Mutating a minibinder against an HTH cro/C1-type protein

The target is an HTH cro/C1-type domain-containing protein from Bacillales.

Target sequence: MDKRNLRFMDVRQKLGLTQVEVAKNVGLSQSMIAHIEAGNKEPSKLYKLRIASLFSVSVEWLFYEQLYEGGVSYESKNSERLSNHS

Starting binder: SEEFEGMSEEERQELVAFARNLRDFPLARHERRAREAGKSPDDPEMVREYLAFQRENKRNTFRNLAELFGEEAAREIAREAREEVEAELNQ

Backbone model:
Amino acid sequence: MDKRNLRFMDVRQKLGLTQVEVAKNVGLSQSMIAHIEAGNKEPSKLYKLRIASLFSVSVEWLFYEQLYEGGVSYESKNSERLSNHS
Amino acid sequence: SEEFEGMSEEERQELVAFARNLRDFPLARHERRAREAGKSPDDPEMVREYLAFQRENKRNTFRNLAELFGEEAAREIAREAREEVEAELNQ
């Protein structure tokens, strides 16, 4: 399965931004931007906000829709009522 | 007082500073786009595109703030940022 964040790469290129330029704008290293694009690392919430704002896209679209239904949403609410049938 | 469940004051100040400077990239993008098109930054079509992008960028940022940190925190951060910008422009 391709782990790359293709939406990140596509939007960055459409905006005419290099990875170095993104890194400078959001306060990360270029290496970190490359890892995020490759799907090797997940940025913190603050940096997700900074990146999504720079790109003018929703944070959900850029970072969370790639989990596609099977993912766990943010856990600021522990709303899960799991019945454990062991 | 408990701050581990809420936003720390340092984190909140970083978000307010971020929101204060939100116009910087849309403006820089606009200036580059006008230059690359061989047009004045005051060209009506360029300005219309710039304002549309800036408005959308602000809307998306507020939505992202609310999604990540909660609507009340997002409103408070946006209000403080707006107030700080207003204070700067009056100086």

All structures and binding effects here are computed rather than measured, and they may be mistaken.

Step 1. Q: Is L15K/R32Q a gain, a loss or neutral for binding? A: A large predicted loss. In the binder's first helix, Leu15 rested against target Leu46, and Arg32 hydrogen-bonded to the backbone of target Leu15. The variant has no reliable placement on the target, so the cost cannot be divided between the mutations.

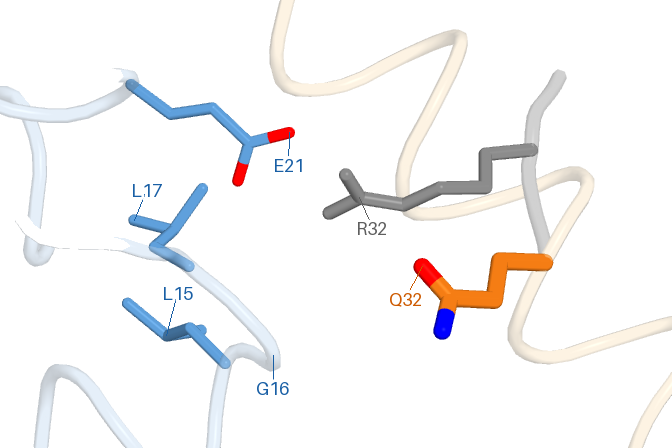
R32Q near target Leu15, Gly16, Leu17 and Glu21, with the old side chain gray, the new one orange and target residues blue. Dashes in these pictures mark polar contacts in a single prediction; the text follows the consensus of the predictions, so the two can differ.

Step 2. Q: Should E14R/N64D go into affinity maturation? A: No; it is predicted to undermine binding severely, leaving no trustworthy pose. Binder Asn64, in the second helix, hydrogen-bonded to the backbone of target Val57 and Val59, and aspartate lacks its amide hydrogens. Arginine replacing binder Glu14 could also repel nearby target Arg50.

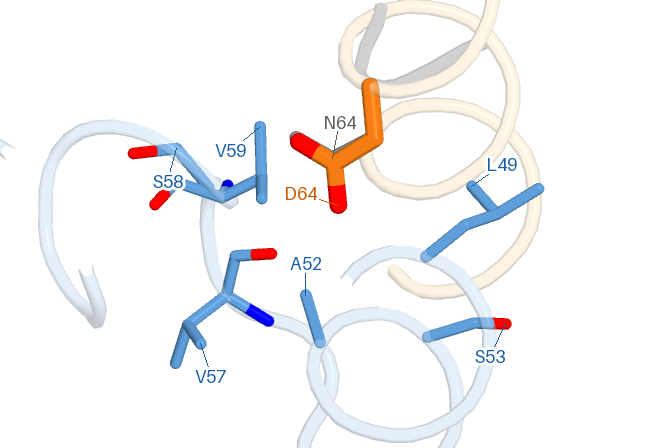
N64D laid onto the earlier pose, near target Ser53, Val57, Ser58 and Val59.

Step 3. Q: Does P26L/N57Q bind worse than the best design so far? A: No, it is predicted to bind better, and both mutations are kept. Binder Gln57 retains asparagine's contacts with target Ser56 and adds a hydrogen bond to the backbone of target Ser53, probably thanks to its longer reach. Binder position 26 makes no lasting contact either way, though removing a proline might steady the first helix.

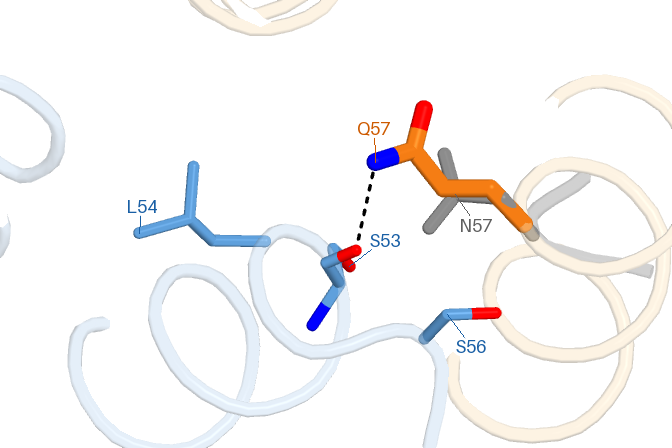
N57Q beside target Ser53, Leu54 and Ser56.

Step 4. Q: Does E67K/L68F count as a gain, a loss or neutral? A: A predicted loss. Binder Lys67 replaces a like-charge pairing with a contact to target Glu60. Binder Phe68 touches target Lys45 and Val59 as well as the Leu49 that leucine covered. Both changes look helpful, so the contacts leave this result unexplained.

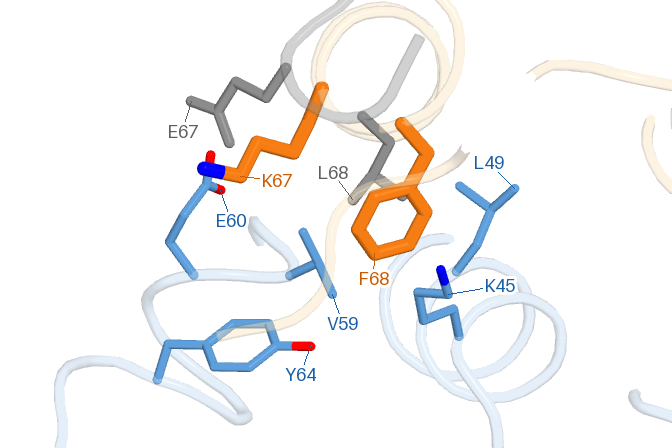
E67K/L68F among target Lys45, Leu49, Val59 and Glu60.

Step 5. Q: Is E56S/E84L worth carrying forward? A: Yes; it seems to boost predicted binding and joins the best design so far. Binder Glu56 only grazed target Ser56, whereas the new serine hydrogen-bonds to it, suggesting that a short hydroxyl fits this loop. Binder Leu68 also gains contact with target Val59. Binder position 84, in the third helix, stays off the interface, but its contribution cannot be excluded.

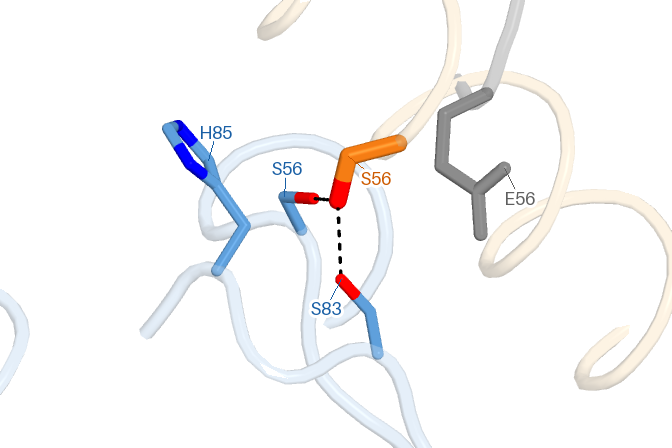
E56S near target Ser56, Ser83 and His85.

Step 6. Q: Is E14Y/R59M a weaker binder than the best design so far? A: Yes, it is predicted to be weaker. Binder Glu14 now forms a salt bridge with target Arg50. Tyrosine lies against that arginine and hydrogen-bonds to it, but gives up the charge pairing, a plausible cost. Binder position 59 has no consistent target contact with either side chain.

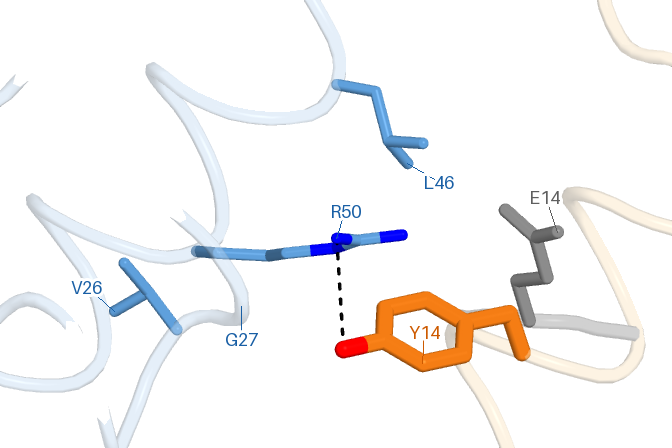
E14Y near target Val26, Leu46 and Arg50.

Step 7. Q: Gain, loss or neutral: which describes F53I/F69E? A: A large predicted loss. Binder Phe53 covered target Leu15 and Ser56, while isoleucine touches target His85 instead. Binder Glu69 trades a ring's packing against target Lys45 for a salt bridge. The binder's Glu11 and Leu15 also lose target Leu46. The new charge pair may be poor compensation for so much lost packing.

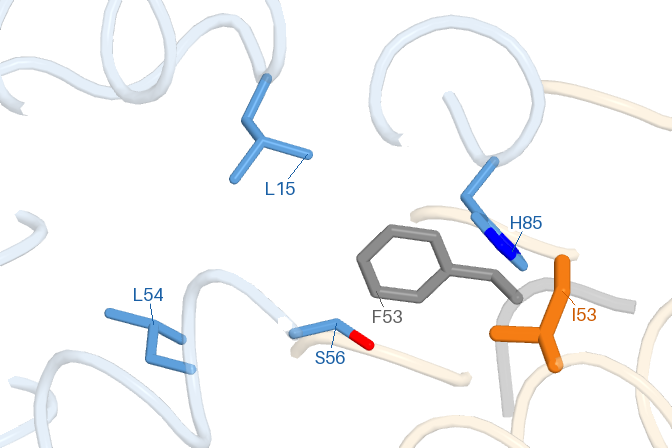
F53I near target Leu15, Leu54, Ser56 and His85.

Step 8. Q: Should F18L/F25Y advance? A: No; it is expected to damage binding badly. In the binder's first helix, Leu18 keeps target Arg50 but touches Leu49 in place of Val26. Binder Tyr25 stays on target Leu17 and Leu54 but leaves Asn25, and binder Leu22 loses target Leu54. This largely nonpolar patch may be sensitive to a smaller side chain, an added hydroxyl or both.

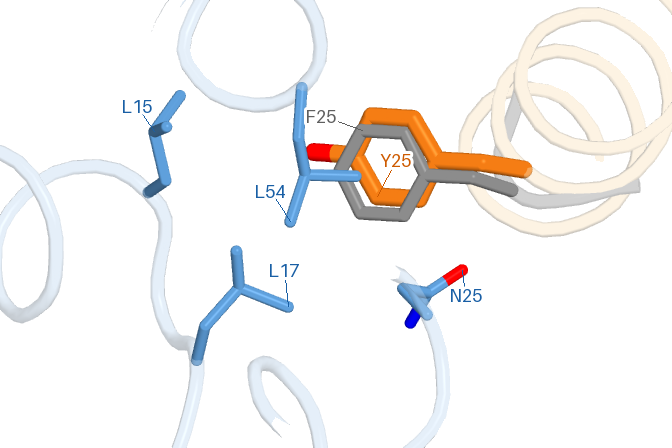
F25Y among target Leu15, Leu17, Asn25 and Leu54.

Step 9. Q: Does L15V/R59T fall behind the best design so far? A: No, their predicted binding is comparable, and the mutations are not kept. The shorter binder Val15 holds on to target Leu49 but loses Leu46, and binder position 59 remains off the interface. Position 15 apparently tolerates a smaller hydrophobic residue.

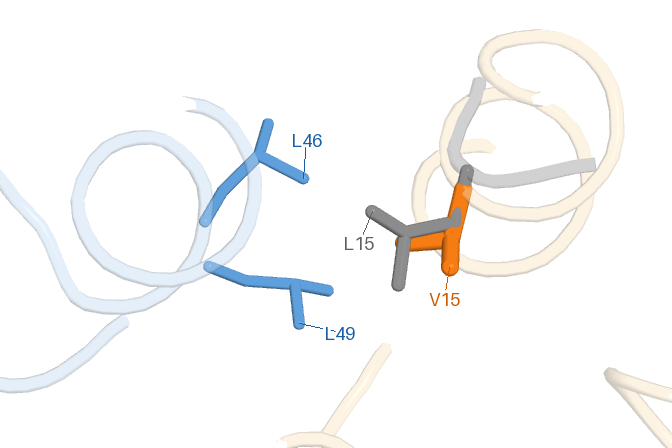
L15V beside target Leu46 and Leu49.

Step 10. Q: Would you label E14Y/N64T a gain, a loss or neutral? A: A large predicted loss, with no dependable pose. E14Y left the complex intact in step 6, so suspicion falls on N64T. Threonine is short and branched, and probably cannot reproduce binder Asn64's hydrogen bonds to the backbone of target Val57 and Val59.

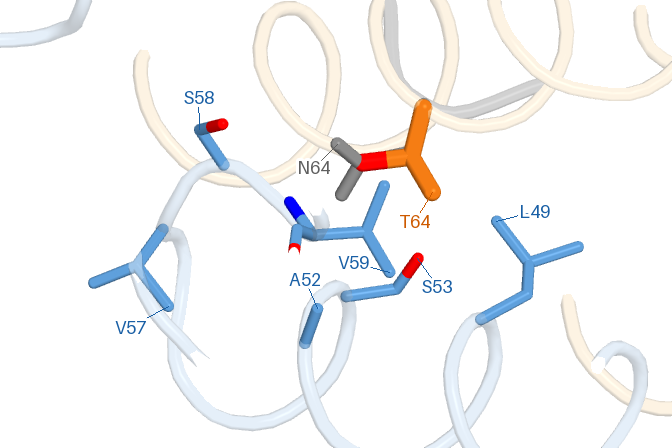
N64T laid onto the earlier pose, near target Leu49, Val57, Ser58 and Val59.

Step 11. Q: Does F25E/L68E belong in affinity maturation? A: No; predicted binding drops sharply. Binder Glu25 hydrogen-bonds to target Asn25 but abandons the Leu17 and Leu54 that phenylalanine covered. Binder Glu68 stays on target Leu49 and exchanges Val59 for Lys45. Carboxylates are costly to strip of water, which likely makes them poor partners for these leucine-rich surfaces.

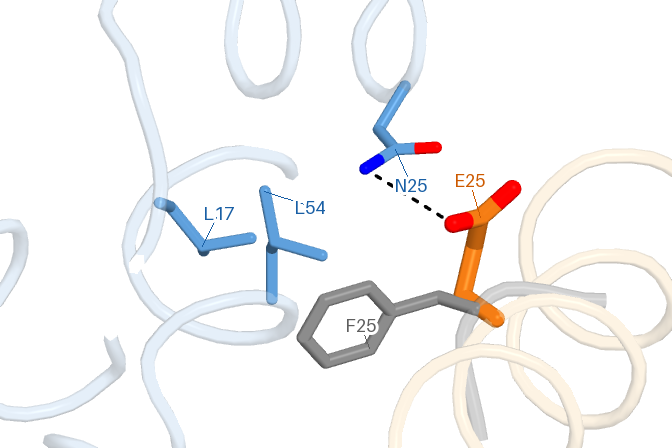
F25E near target Leu17, Asn25 and Leu54.

Step 12. Q: Is S56D/F69M worse at binding than the best design so far? A: No, they are predicted to be about equal, and neither mutation is adopted. Binder Asp56 loses serine's hydrogen bond to target Ser56, and binder Met69 lets go of target Lys45. The pose shifts, and binder Gln57 gains a bond to the backbone of target Leu54. The lost contacts may be dispensable, or the changes may offset each other.

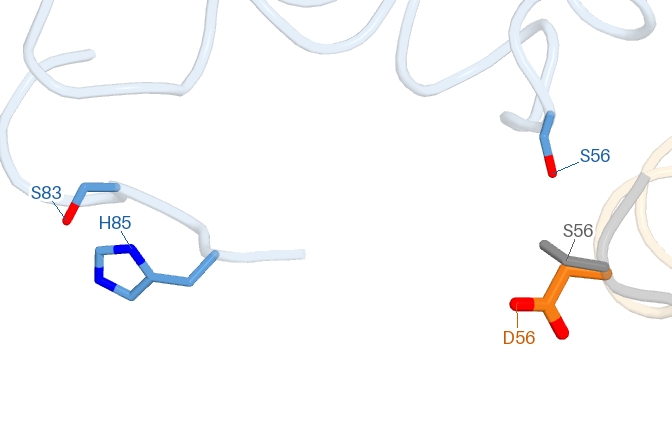
S56D near target Ser56, Ser83 and His85.

Step 13. Q: Is L22K/F25K a gain, a loss or neutral? A: A large predicted loss. Binder Leu22 and Phe25 both lay against target Leu54. Now binder Lys22 hydrogen-bonds to target Ser53, binder Lys25 finds no stable partner, and the pose moves. Positive charge seems to suit this hydrophobic patch no better than negative charge.

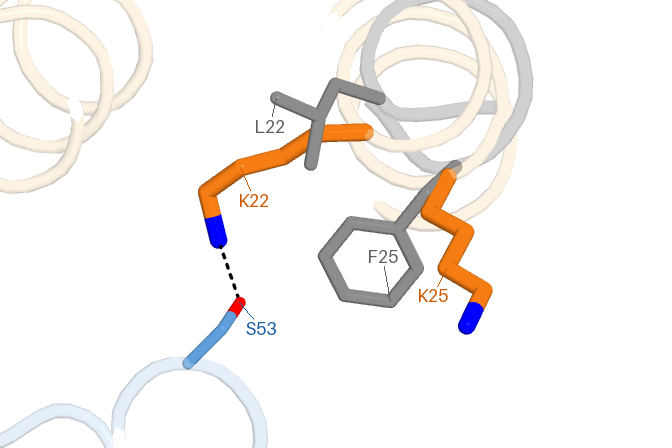
L22K/F25K near target Ser53, with the old binder laid onto the new pose.

Step 14. Q: Should L22W/R63H be taken forward? A: No; it seems to weaken predicted binding. Binder Trp22 touches the same target residues as leucine, Ser53 and Leu54. Binder His63 meets target Ser58 and hydrogen-bonds to Glu60, where arginine merely brushed Arg81. Binder Glu11 loses target Leu46. Tryptophan may be too bulky, but the contacts offer no clear cause.

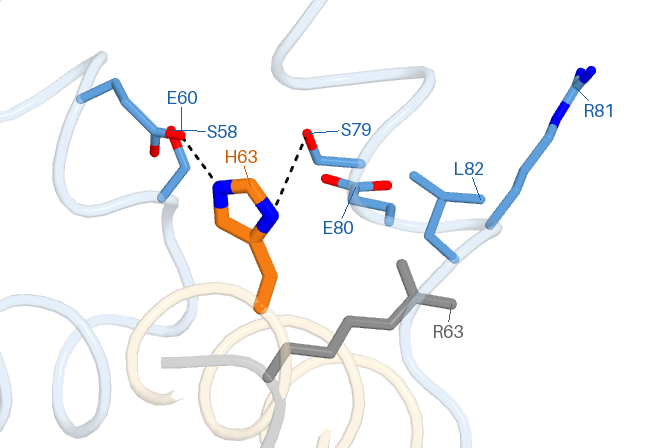
R63H near target Ser58, Glu60 and Arg81.

Step 15. Q: Does L22K/N64G bind less well than the best design so far? A: Yes, less well in the prediction. Binder Lys22 again swaps hydrophobic packing for a hydrogen bond to target Ser53. Binder Gly64 loses asparagine's bonds to the target backbone and scarcely reaches target Leu49 and Val59. A pose survives, so an empty space here may be less disruptive than aspartate or threonine, although the accompanying mutations differ.

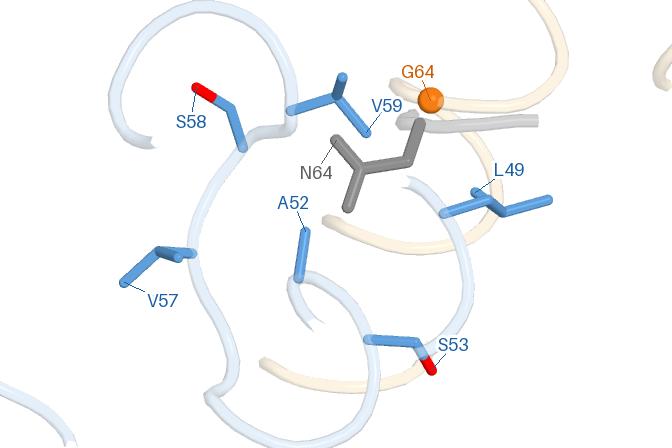
N64G near target Leu49, Val57, Ser58 and Val59.

Step 16. Q: Where does N21G/R29L fall: gain, loss or neutral? A: A predicted loss. Binder Gly21 forfeits asparagine's hydrogen bond to the backbone of target Asn25 and may loosen the first helix. Binder position 29 only skims target Leu15, before and after. Binder Arg32 leaves the backbone of target Leu15 for that of Gly16 and pairs with target Glu21, apparently without making up the difference.

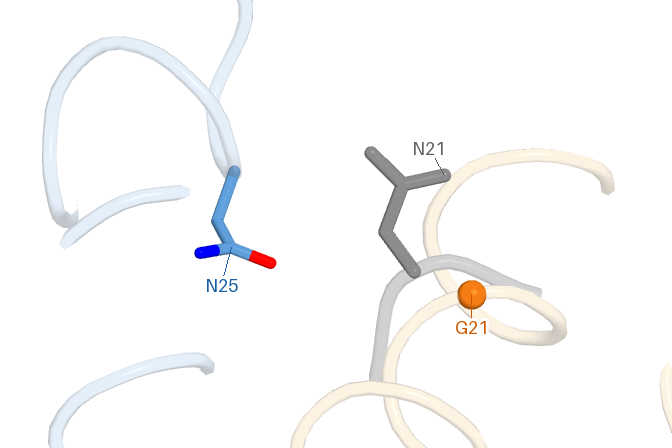
N21G beside target Asn25.

Step 17. Q: Does N21G/R32K merit a place in affinity maturation? A: No; it is predicted to hurt binding greatly. Binder Gly21 again loses the bond to target Asn25. Binder Lys32 keeps the positive charge but drops arginine's hydrogen bond to the backbone of target Leu15, hardly reaching Gly16. The steeper fall than in step 16 suggests that arginine's length and hydrogen-bonding head matter.

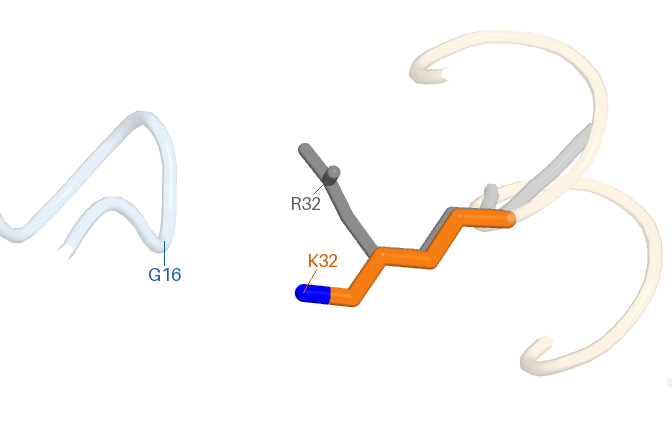
R32K near target Gly16, with the old binder laid onto the new pose.

Step 18. Q: Is A19V/F69L worse at binding than the best design so far? A: No, it is predicted to be better, and both mutations are kept. Neither new residue holds a steady target contact, and binder Leu69 gives up phenylalanine's contact with target Lys45. Elsewhere, binder Met7 reaches target Leu46, binder Phe18 reaches target Ser53, and binder Gln57 bonds to the backbone of target Leu54, while binder Leu15 and Asn21 lose contacts. The benefit may be indirect, through how the helices settle.

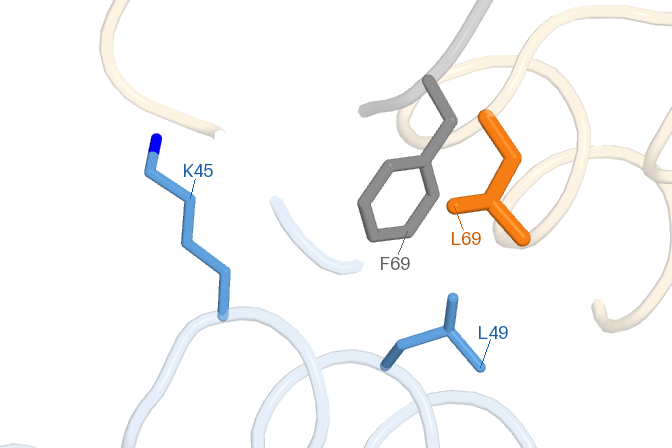
F69L near target Lys45 and Leu49.

Step 19. Q: Does E11Y/R32Y amount to a gain, a loss or no change? A: A predicted loss. Binder Glu11 lay against target Leu46, and binder Arg32 bonded to the backbone of target Leu15. Neither tyrosine keeps a lasting contact, and binder Met7 also slips off target Leu46. The rings seem unable to take over these roles at opposite ends of the first helix.

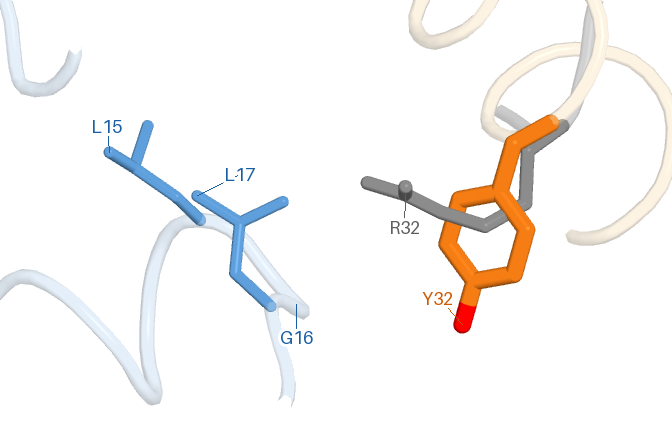
R32Y near target Leu15, Gly16 and Leu17.

The best design overall comes from step 18 and carries A19V/P26L/E56S/N57Q/F69L/E84L. It is predicted to bind far better than the start, with a confidently modelled interface.

Final binder: SEEFEGMSEEERQELVAFVRNLRDFLLARHERRAREAGKSPDDPEMVREYLAFQRSQKRNTFRNLAELLGEEAAREIAREARELVEAELNQ

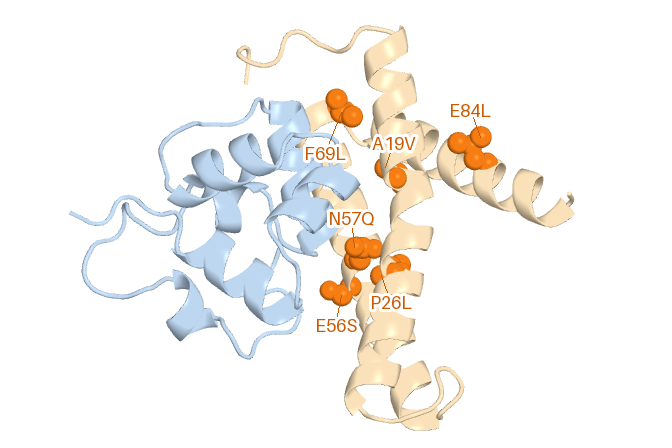
The final complex, with the target pale blue, the binder pale orange and side chains that differ from the start as orange spheres.

What does this target want from a binder? Mutations always came in pairs, so individual preferences are inferences. The predictions favor hydrophobic cover for the target's leucines and valines. Binder Phe18, Leu22 and Phe25 cover the patch formed by target Leu17, Val26 and Leu54, and binder Phe53 lies on target Leu15 and Ser56. Binder Phe4, Met7, Leu65 and Leu68 pack around target Lys45, Leu46 and Leu49.

The predictions also favor well-placed polar groups. Along the target's stretch from Ser53 to Val59, the binder's amides Gln57, Asn60 and Asn64 bond to the backbone, with binder Ser56 adding a hydroxyl. At the edges, binder Arg32 reaches the backbone of target Leu15, and binder Glu14 pairs with target Arg50.

The models argue against charges at binder positions 22, 25 and 68, and against replacing binder Phe25, Arg32 or Asn64, since every variant that did so lost predicted binding. Binder positions 15 and 69 appear more forgiving, provided they stay hydrophobic. Extra contacts alone are a poor guide, as several variants gained them and were still predicted to bind worse.